The starting design is a 63-residue helical minibinder set against a cupin type-1 domain-containing protein from Didymodactylos carnosus. Every structure and binding effect described here comes from computation, not experiment.

Target sequence: MFILLNSIYFTSSAAVTPSTAHLLDIKDSLGELDRESKLTANDTVFDFLNPPPTAILKGNDGRLILAQGITFPAVINLHTAFAVGFMNPCALNTPHTHPRATEFFYLIEGEVQTGLYQENGANFTTHQLRAGMATVFPLGGIHFQYNLSCKKATFIAAFNSEDPGVQTTAVSLFRHLPVDVIVASLAGKLTRPQVVALQKSILEALDNPSQGLAECRKRCNI

Starting binder: MSLSDLKEALENGKSPADAILEQIAKLVDKGDDESMSYAIQFLEMLIASPDAFVEILKKHGLI

The two are predicted to dock like this:
Amino acid sequence: MFILLNSIYFTSSAAVTPSTAHLLDIKDSLGELDRESKLTANDTVFDFLNPPPTAILKGNDGRLILAQGITFPAVINLHTAFAVGFMNPCALNTPHTHPRATEFFYLIEGEVQTGLYQENGANFTTHQLRAGMATVFPLGGIHFQYNLSCKKATFIAAFNSEDPGVQTTAVSLFRHLPVDVIVASLAGKLTRPQVVALQKSILEALDNPSQGLAECRKRCNI
Amino acid sequence: MSLSDLKEALENGKSPADAILEQIAKLVDKGDDESMSYAIQFLEMLIASPDAFVEILKKHGLI
């Protein structure tokens, strides 16, 4: 019975990016009853196997799929988002923060090395996670995940904001800061020309999961 | 590029931060695309935690 009903409507599996007008209408609700009255049935289900194209963040060495306010209308004003991440062997989610959310991270498959540095004066926390393990990356804390294994890793993450945001440390520090501020911040340990060269080479953080160290790939014969 | 140069600097008594900064400087001076990719990765880990990066590399047998 259930399979037959879904088979009758199965052609609706194509994921449609929500229109800006629809998203804004939901966001501008007077209260929960008003918000619910604007949701369609399709707005309340997110298929991570067939997501809207705008929910897919392809990296150089994996991908992230984000169900958040702009890709999953049902979570607008509910203070939650959810991600699935696929990391190839030796892939790195580069050090970053989430400006508006704490992340609850759970490893479904494989192994990853995590790191967390919350603020000046905190201890640095690292863990080798195996499948079934979880950790928390508090709001604003610098964190990363590194698949230093020779197997694929799959994770899920929950956020306490429908708009977590992301700030990668290299982009924030180097691409957008004045050269003289960077040189001074590193106590002159990099010269002005070296800093300029780094600025020119830094790409936006949209390439995560990124390729990690060549030595890891060599060890894995990949 | 070579984690062996980083390992050598650490064995010569440099702190993790200084060793990583030295490698960034060398890689930027070399300037080819592969070297710059390594330099950016080292820079990202320097910003996060140089000590933790070295610890992780040792734990995984990469240095």

The binder's third helix makes most of the contact, lying across the target's Pro95, Phe144, Phe174 and Leu213. Its second helix runs along the target's Lys189 to Leu198, with a salt bridge from binder Asp18 to Lys189. The fourth helix reaches the target's Gln113 and Phe124, and both ends of the binder meet target Glu215. Edits always refer to the binder.

## Step 1: L43I and S49D

Leu43, in the third helix, rests against the target's Phe174, and Ser49, in the following loop, touches target Phe124. The edited design is a better predicted binder and becomes the baseline.

Ile43 keeps Phe174 and adds the target's Leu198, while Asp49 stays against Phe124. The branched side chain may fit this hydrophobic patch more closely, but either edit could be responsible.

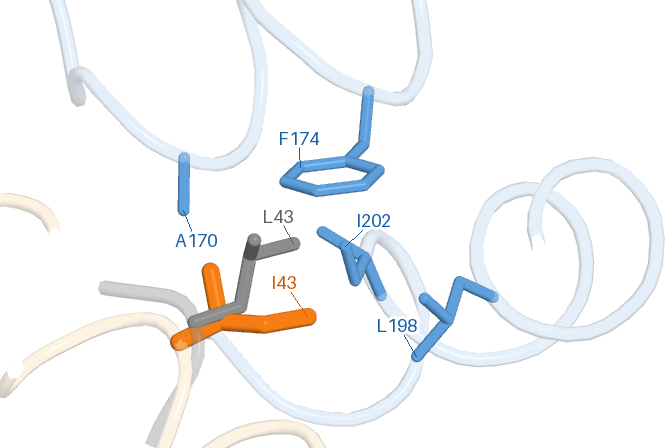
L43I beside target Ala170, Phe174 and Leu198, with the old side chain in gray, the new one in orange and target residues in blue. Each close-up shows one of several predicted models, with close polar atoms joined by dashes; only those that persist from model to model count as bonds in the text.

## Step 2: F42H and H60N

Phe42 has no consistent contact with the target. His60, in the fourth helix, hydrogen-bonds to target Gln113, touches Leu148 and bonds to Arg219 through its own backbone. This pair gives a poorer predicted binder and is dropped.

Asn60 retains Leu148 and the backbone bond but loses Gln113, perhaps because it is shorter. His42 makes no lasting contact either, though its greater polarity could disturb the binder's own packing.

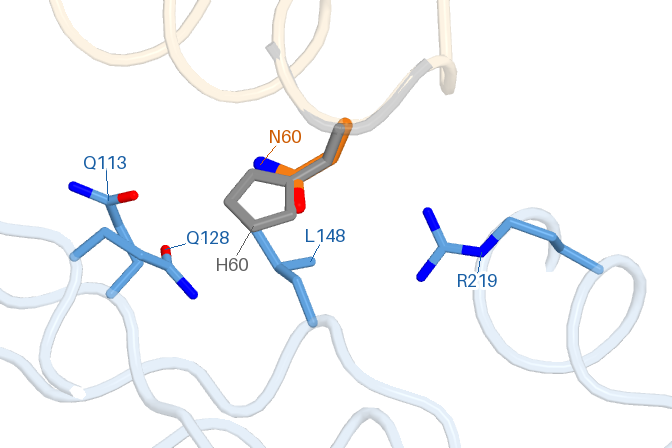
H60N with target Gln113, Leu148 and Arg219.

## Step 3: V28Y and D49N

Val28, in the second helix, sits against the target's Gln194 and Leu198, and Asp49 against Phe124. The result is a far poorer predicted binder, so the baseline stands.

The variant cannot be placed reliably on the target, leaving no contacts to interpret. Tyrosine may be too bulky for the space valine occupies, though removing the charge at 49 could also matter.

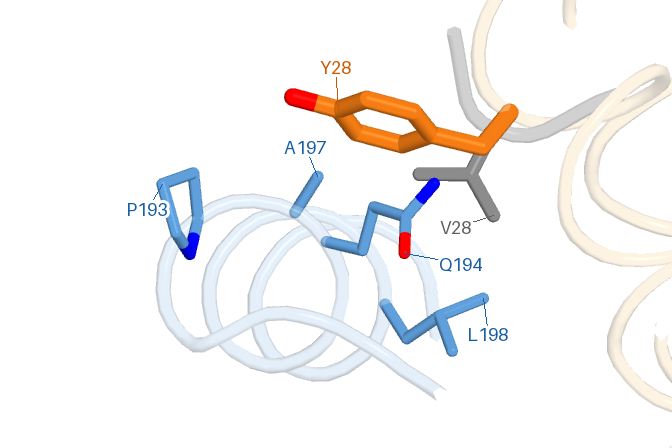
V28Y near target Gln194, Ala197 and Leu198.

## Step 4: E44W and L57V

Glu44 lies against the target's Thr94 and Pro95, while Leu57 only grazes Leu213. Together the edits make a poorer predicted binder, and neither is kept.

Trp44 extends to the target's Leu92 and Ser210, and Val57 remains marginal. Elsewhere, binder Phe53 loses target Phe144. The large ring may nudge the binder out of place despite its extra contacts, or valine may weaken the fourth helix.

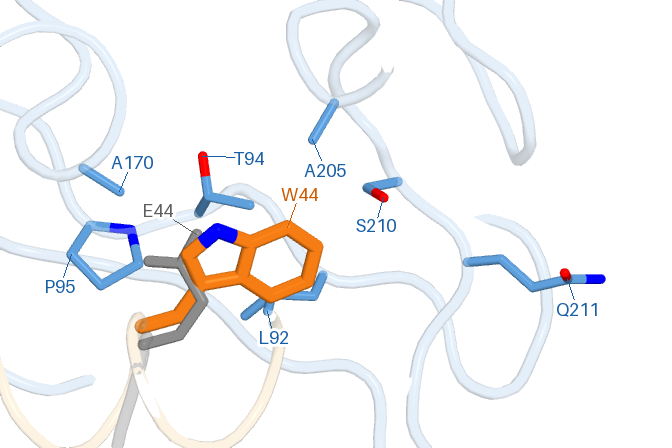
E44W among target Leu92, Thr94, Pro95 and Ser210.

## Step 5: A25G and K59N

Ala25 hydrogen-bonds through its backbone to the target's Gln194, and Lys59 brushes Gln113 and Gln128. Predicted binding is essentially unchanged, and the baseline stays.

Gly25 preserves the bond, which needs no side chain, and Asn59 has no regular partner. Binder His60 loses its bond to Gln113 without evident cost, so that bond alone is unlikely to explain step 2.

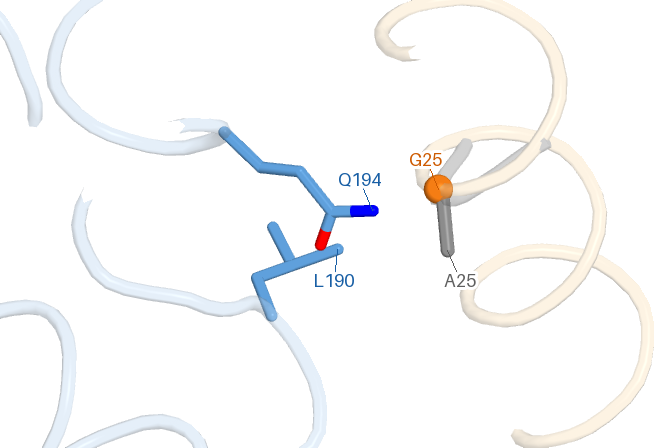
A25G next to target Leu190 and Gln194.

## Step 6: I43Q and D49Y

Ile43 contacts the target's Phe174 and Leu198, and Asp49 contacts Phe124. With both replaced, the design is a much poorer predicted binder and is discarded.

Gln43 meets the same residues, and Tyr49 adds the target's Tyr117. The likely problem is chemical: glutamine puts an amide against hydrocarbon groups that offer it no good hydrogen bonds. The bulk of Tyr49 may contribute too.

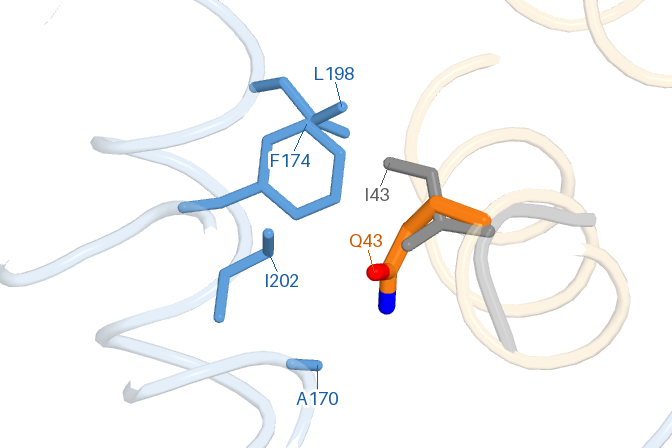
I43Q facing target Phe174 and Leu198.

## Step 7: L3Y, D29T, D49F and K59L

Leu3 touches the target's Leu213 and Glu215, with a backbone bond to the latter. Asp29 hydrogen-bonds to Gln194, Asp49 meets Phe124, and Lys59 skims Gln113 and Gln128. This combination is a far poorer predicted binder and goes no further.

Tyr3 retains only its packing with Glu215, Thr29 keeps its bond, and Leu59 finds no partner. Phe49 spreads over the target's Pro95, Tyr117, Phe124, Ile142 and Phe144, yet binder Tyr38 loses packing with Leu213 and Glu215. A ring at 49 may shift the pose at the expense of that region, although the edits cannot be separated.

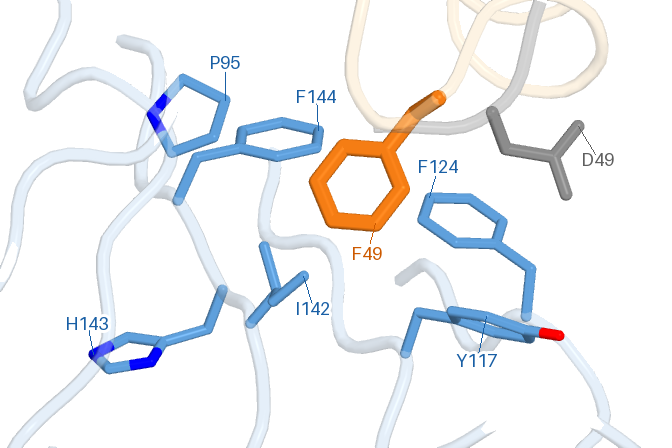
D49F with target Pro95, Tyr117, Phe124, Ile142 and Phe144.

## Step 8: Y38F and L62R

Tyr38 lies against the target's Leu213 and Glu215 and hydrogen-bonds to Glu215, which Leu62 also touches. A far poorer predicted binder results, leaving the baseline in place.

No dependable bound structure emerges. Phenylalanine lacks the hydrogen-bonding hydroxyl, and Arg62 could bring a positive charge close to the target's Arg219. Either might account for the loss.

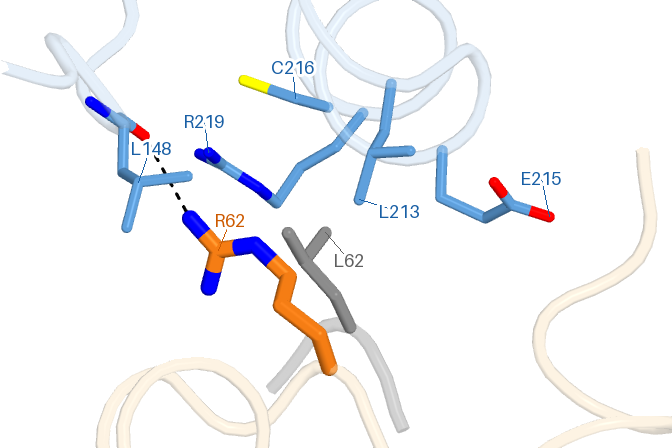
L62R near target Glu215, Cys216 and Arg219.

## Step 9: Y38D, Q41T, E44S and L46M

These positions all lie in the third helix. Tyr38 engages the target's Leu213 and Glu215, Gln41 bonds to the backbone of Gly212 and Leu213, Glu44 touches Thr94 and Pro95, and Leu46 just reaches Leu186. The variant is a better predicted binder, and all four edits enter the baseline.

Asp38 keeps Leu213 and hydrogen-bonds to the backbone of target Ala214. Thr41 touches Leu213, Ser44 touches Thr94, and Met46 stays peripheral. The binder's Glu34 now meets Ala214, and its Ser37 bonds to target Gln211. Shorter side chains plausibly let the helix settle against this target loop, and Tyr38's bond to Glu215 proves replaceable.

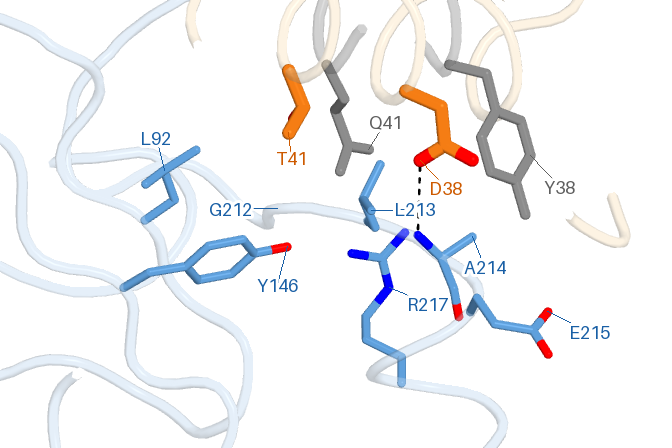
Q41T and Y38D along target Gly212, Leu213, Ala214 and Glu215.

## Step 10: A25P and F53L

Ala25 makes slight contact with the target's Leu190 and Gln194, and Phe53 rests on Tyr146. These edits yield a poorer predicted binder and are set aside.

Pro25 presses against Leu190, but the binder's Asp18 loses its salt bridge and Leu21 loses Lys189 and Leu190. Proline, lacking a backbone NH, probably distorts the second helix. Leu53 also gives up the aromatic contact with Tyr146.

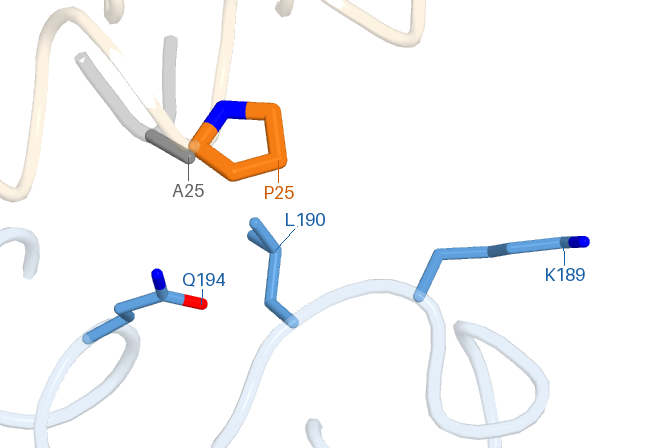
A25P beside target Lys189, Leu190 and Gln194.

## Step 11: I43K and S44A

Ile43 now sits against the target's Phe174 and Leu186, with Ser44 against Thr94. The new sequence is a far poorer predicted binder, so the baseline holds.

Its position on the target is uncertain. Burying lysine's charge in a hydrophobic patch is the likeliest cause, consistent with glutamine in step 6, though losing the hydroxyl at 44 may count as well.

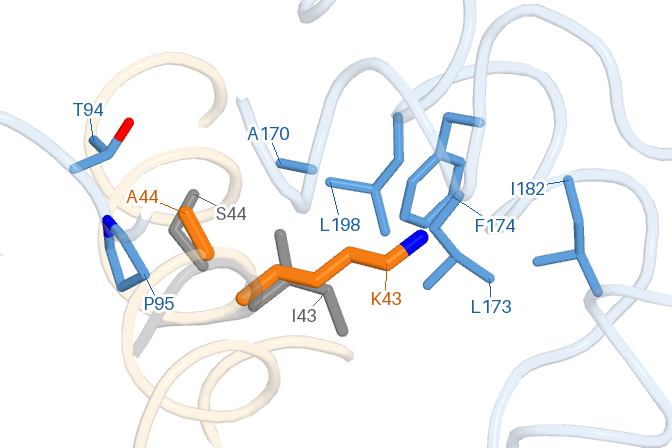
I43K and S44A, overlaid on the baseline's pose, with target Thr94, Pro95 and Phe174.

## Step 12: V28A and H60R

Val28 touches the target's Gln194 and Leu198, while His60 engages Gln113, Leu148 and Arg219. The pair produces a poorer predicted binder and is not retained.

Ala28 keeps the same neighbors with less surface. Arg60 forms a salt bridge with target Glu111 and bonds to the backbone of Leu148, but it loses Gln113 and approaches the positive Arg219. Repulsion there, or thinner packing at 28, may outweigh the new bonds.

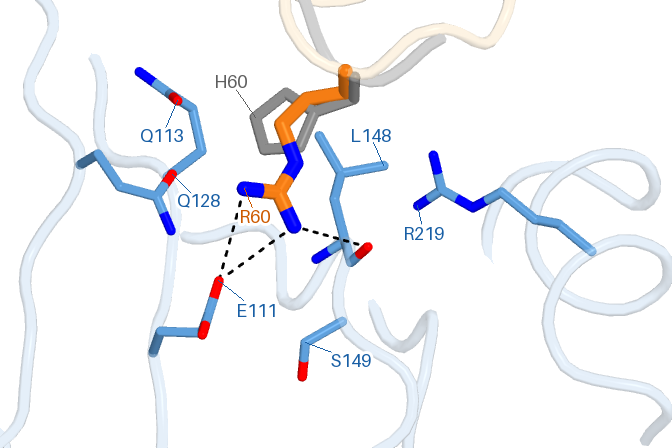
H60R among target Glu111, Gln113, Leu148 and Arg219.

## Step 13: I47L and A52G

Ile47 contacts the target's Ala170 and Leu173, and Ala52 contacts Phe124. This design is a better predicted binder and takes over as the baseline.

Leu47 adds the target's Thr169, Gly52 largely withdraws from Phe124, and binder Ala48 gains Phe144. Leucine's shape may suit the target helix better, or removing the methyl at 52 may let the neighboring residues sit closer.

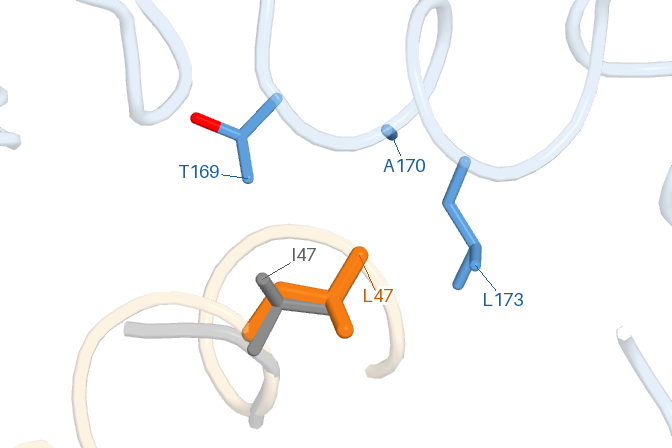
I47L against target Thr169, Ala170 and Leu173.

## Step 14: S2R and K59T

Ser2 has only a glancing contact with the target's Glu215, as does Lys59 with Gln113 and Gln128. The variant is a comparable predicted binder, and the baseline is kept.

Arg2 comes near the like-charged target Lys218, and Thr59 makes no persistent contact. Both positions are at the rim, where solvent probably softens such changes.

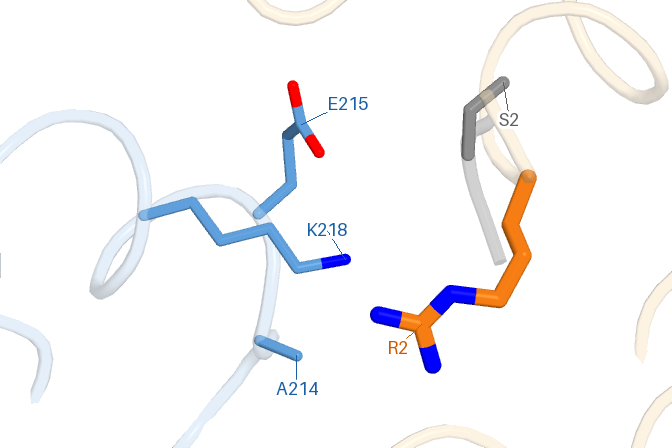
S2R near target Glu215 and Lys218.

## Step 15: D38E, I43M, A48L and L62I

Asp38 engages the target's Leu213 and Ala214, and Ile43 meets Phe174 and Leu186. Ala48 touches Pro95 and Phe144, and Leu62 touches Glu215 and Arg219. The set makes a poorer predicted binder and is dropped.

Glu38 keeps the bond to Ala214, while Met43 loses Leu186. Leu48 adds the target's Tyr117, Phe124 and Ile142, and Ile62 adds Leu148 and Cys216. However, the binder's Glu34, Ile40 and Ser44 each lose a partner, suggesting that added bulk displaces the third helix.

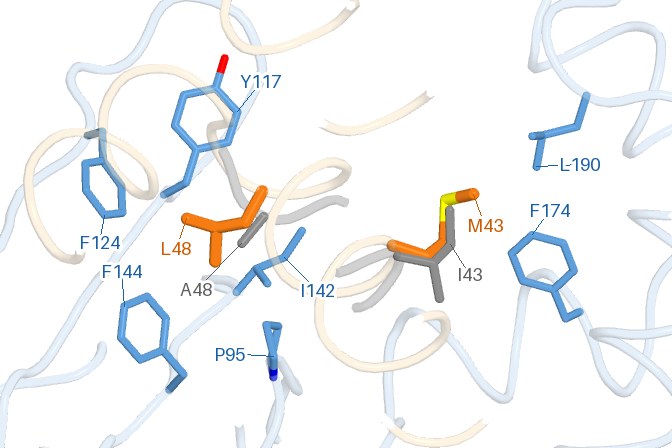
A48L and I43M with target Pro95, Tyr117, Phe124, Phe144 and Phe174.

## Step 16: A48V and I56T

Ala48 sits on the target's Pro95 and Phe144, and Ile56 lies against Gln113, Phe124 and Phe144. The outcome is a poorer predicted binder, so neither edit is adopted.

Val48 reaches Phe124 and Ile142 but loses Phe144. Thr56 hydrogen-bonds to Gln113, which His60 no longer does, and leaves both phenylalanines. The new bond probably cannot make up for the lost hydrophobic packing.

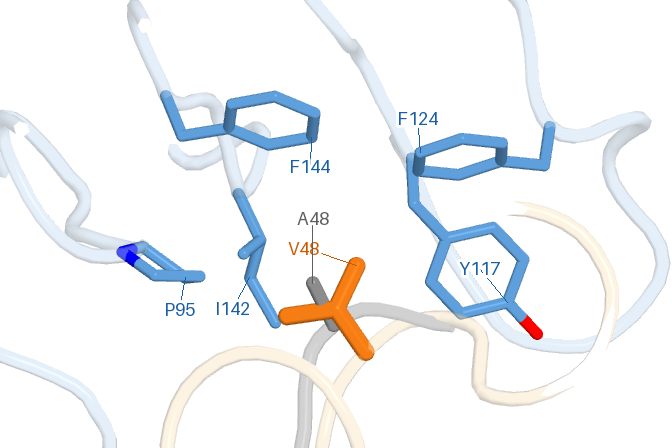
A48V with target Pro95, Phe124, Ile142 and Phe144.

## What the target wants from a binder

The best design comes from step 13 and carries Y38D, Q41T, L43I, E44S, L46M, I47L, S49D and A52G. It is a far better predicted binder than the start, with a confidently modelled interface.

Final binder: MSLSDLKEALENGKSPADAILEQIAKLVDKGDDESMSDAITFISMMLADPDGFVEILKKHGLI

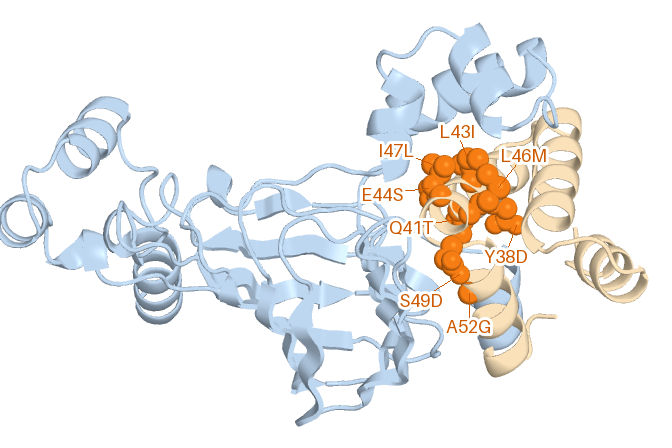
The final complex, with the target in pale blue, the binder in pale orange and side chains that differ from the start as orange spheres.

Because edits always came in groups, the preferences at single positions are inferences. The predictions favor an aliphatic center on the binder's third helix, with Ile43 against target Phe174 and Leu186, and Leu47 against Thr169, Ala170 and Leu173. Around it they favor short polar side chains: Asp38 bonding to the target's Ala214 backbone, Thr41 by Leu213, Ser44 by Thr94 and Asp49 by Phe124. A small Ala48 suits the target's Pro95 and Phe144.

On the flanks, they favor keeping the binder's Val28 and the Asp18 salt bridge in an unbroken second helix, along with hydrophobic Phe53 and Ile56 and the polar ring of His60. Positions 2 and 59 appear more tolerant.

The changes to avoid are polar or charged residues at 43, proline at 25, large rings at 28, 44 or 49, extra bulk at 48, and arginine near the target's Arg219. Larger side chains often add contacts while predicted binding falls, so a close fit seems to matter more here than reach.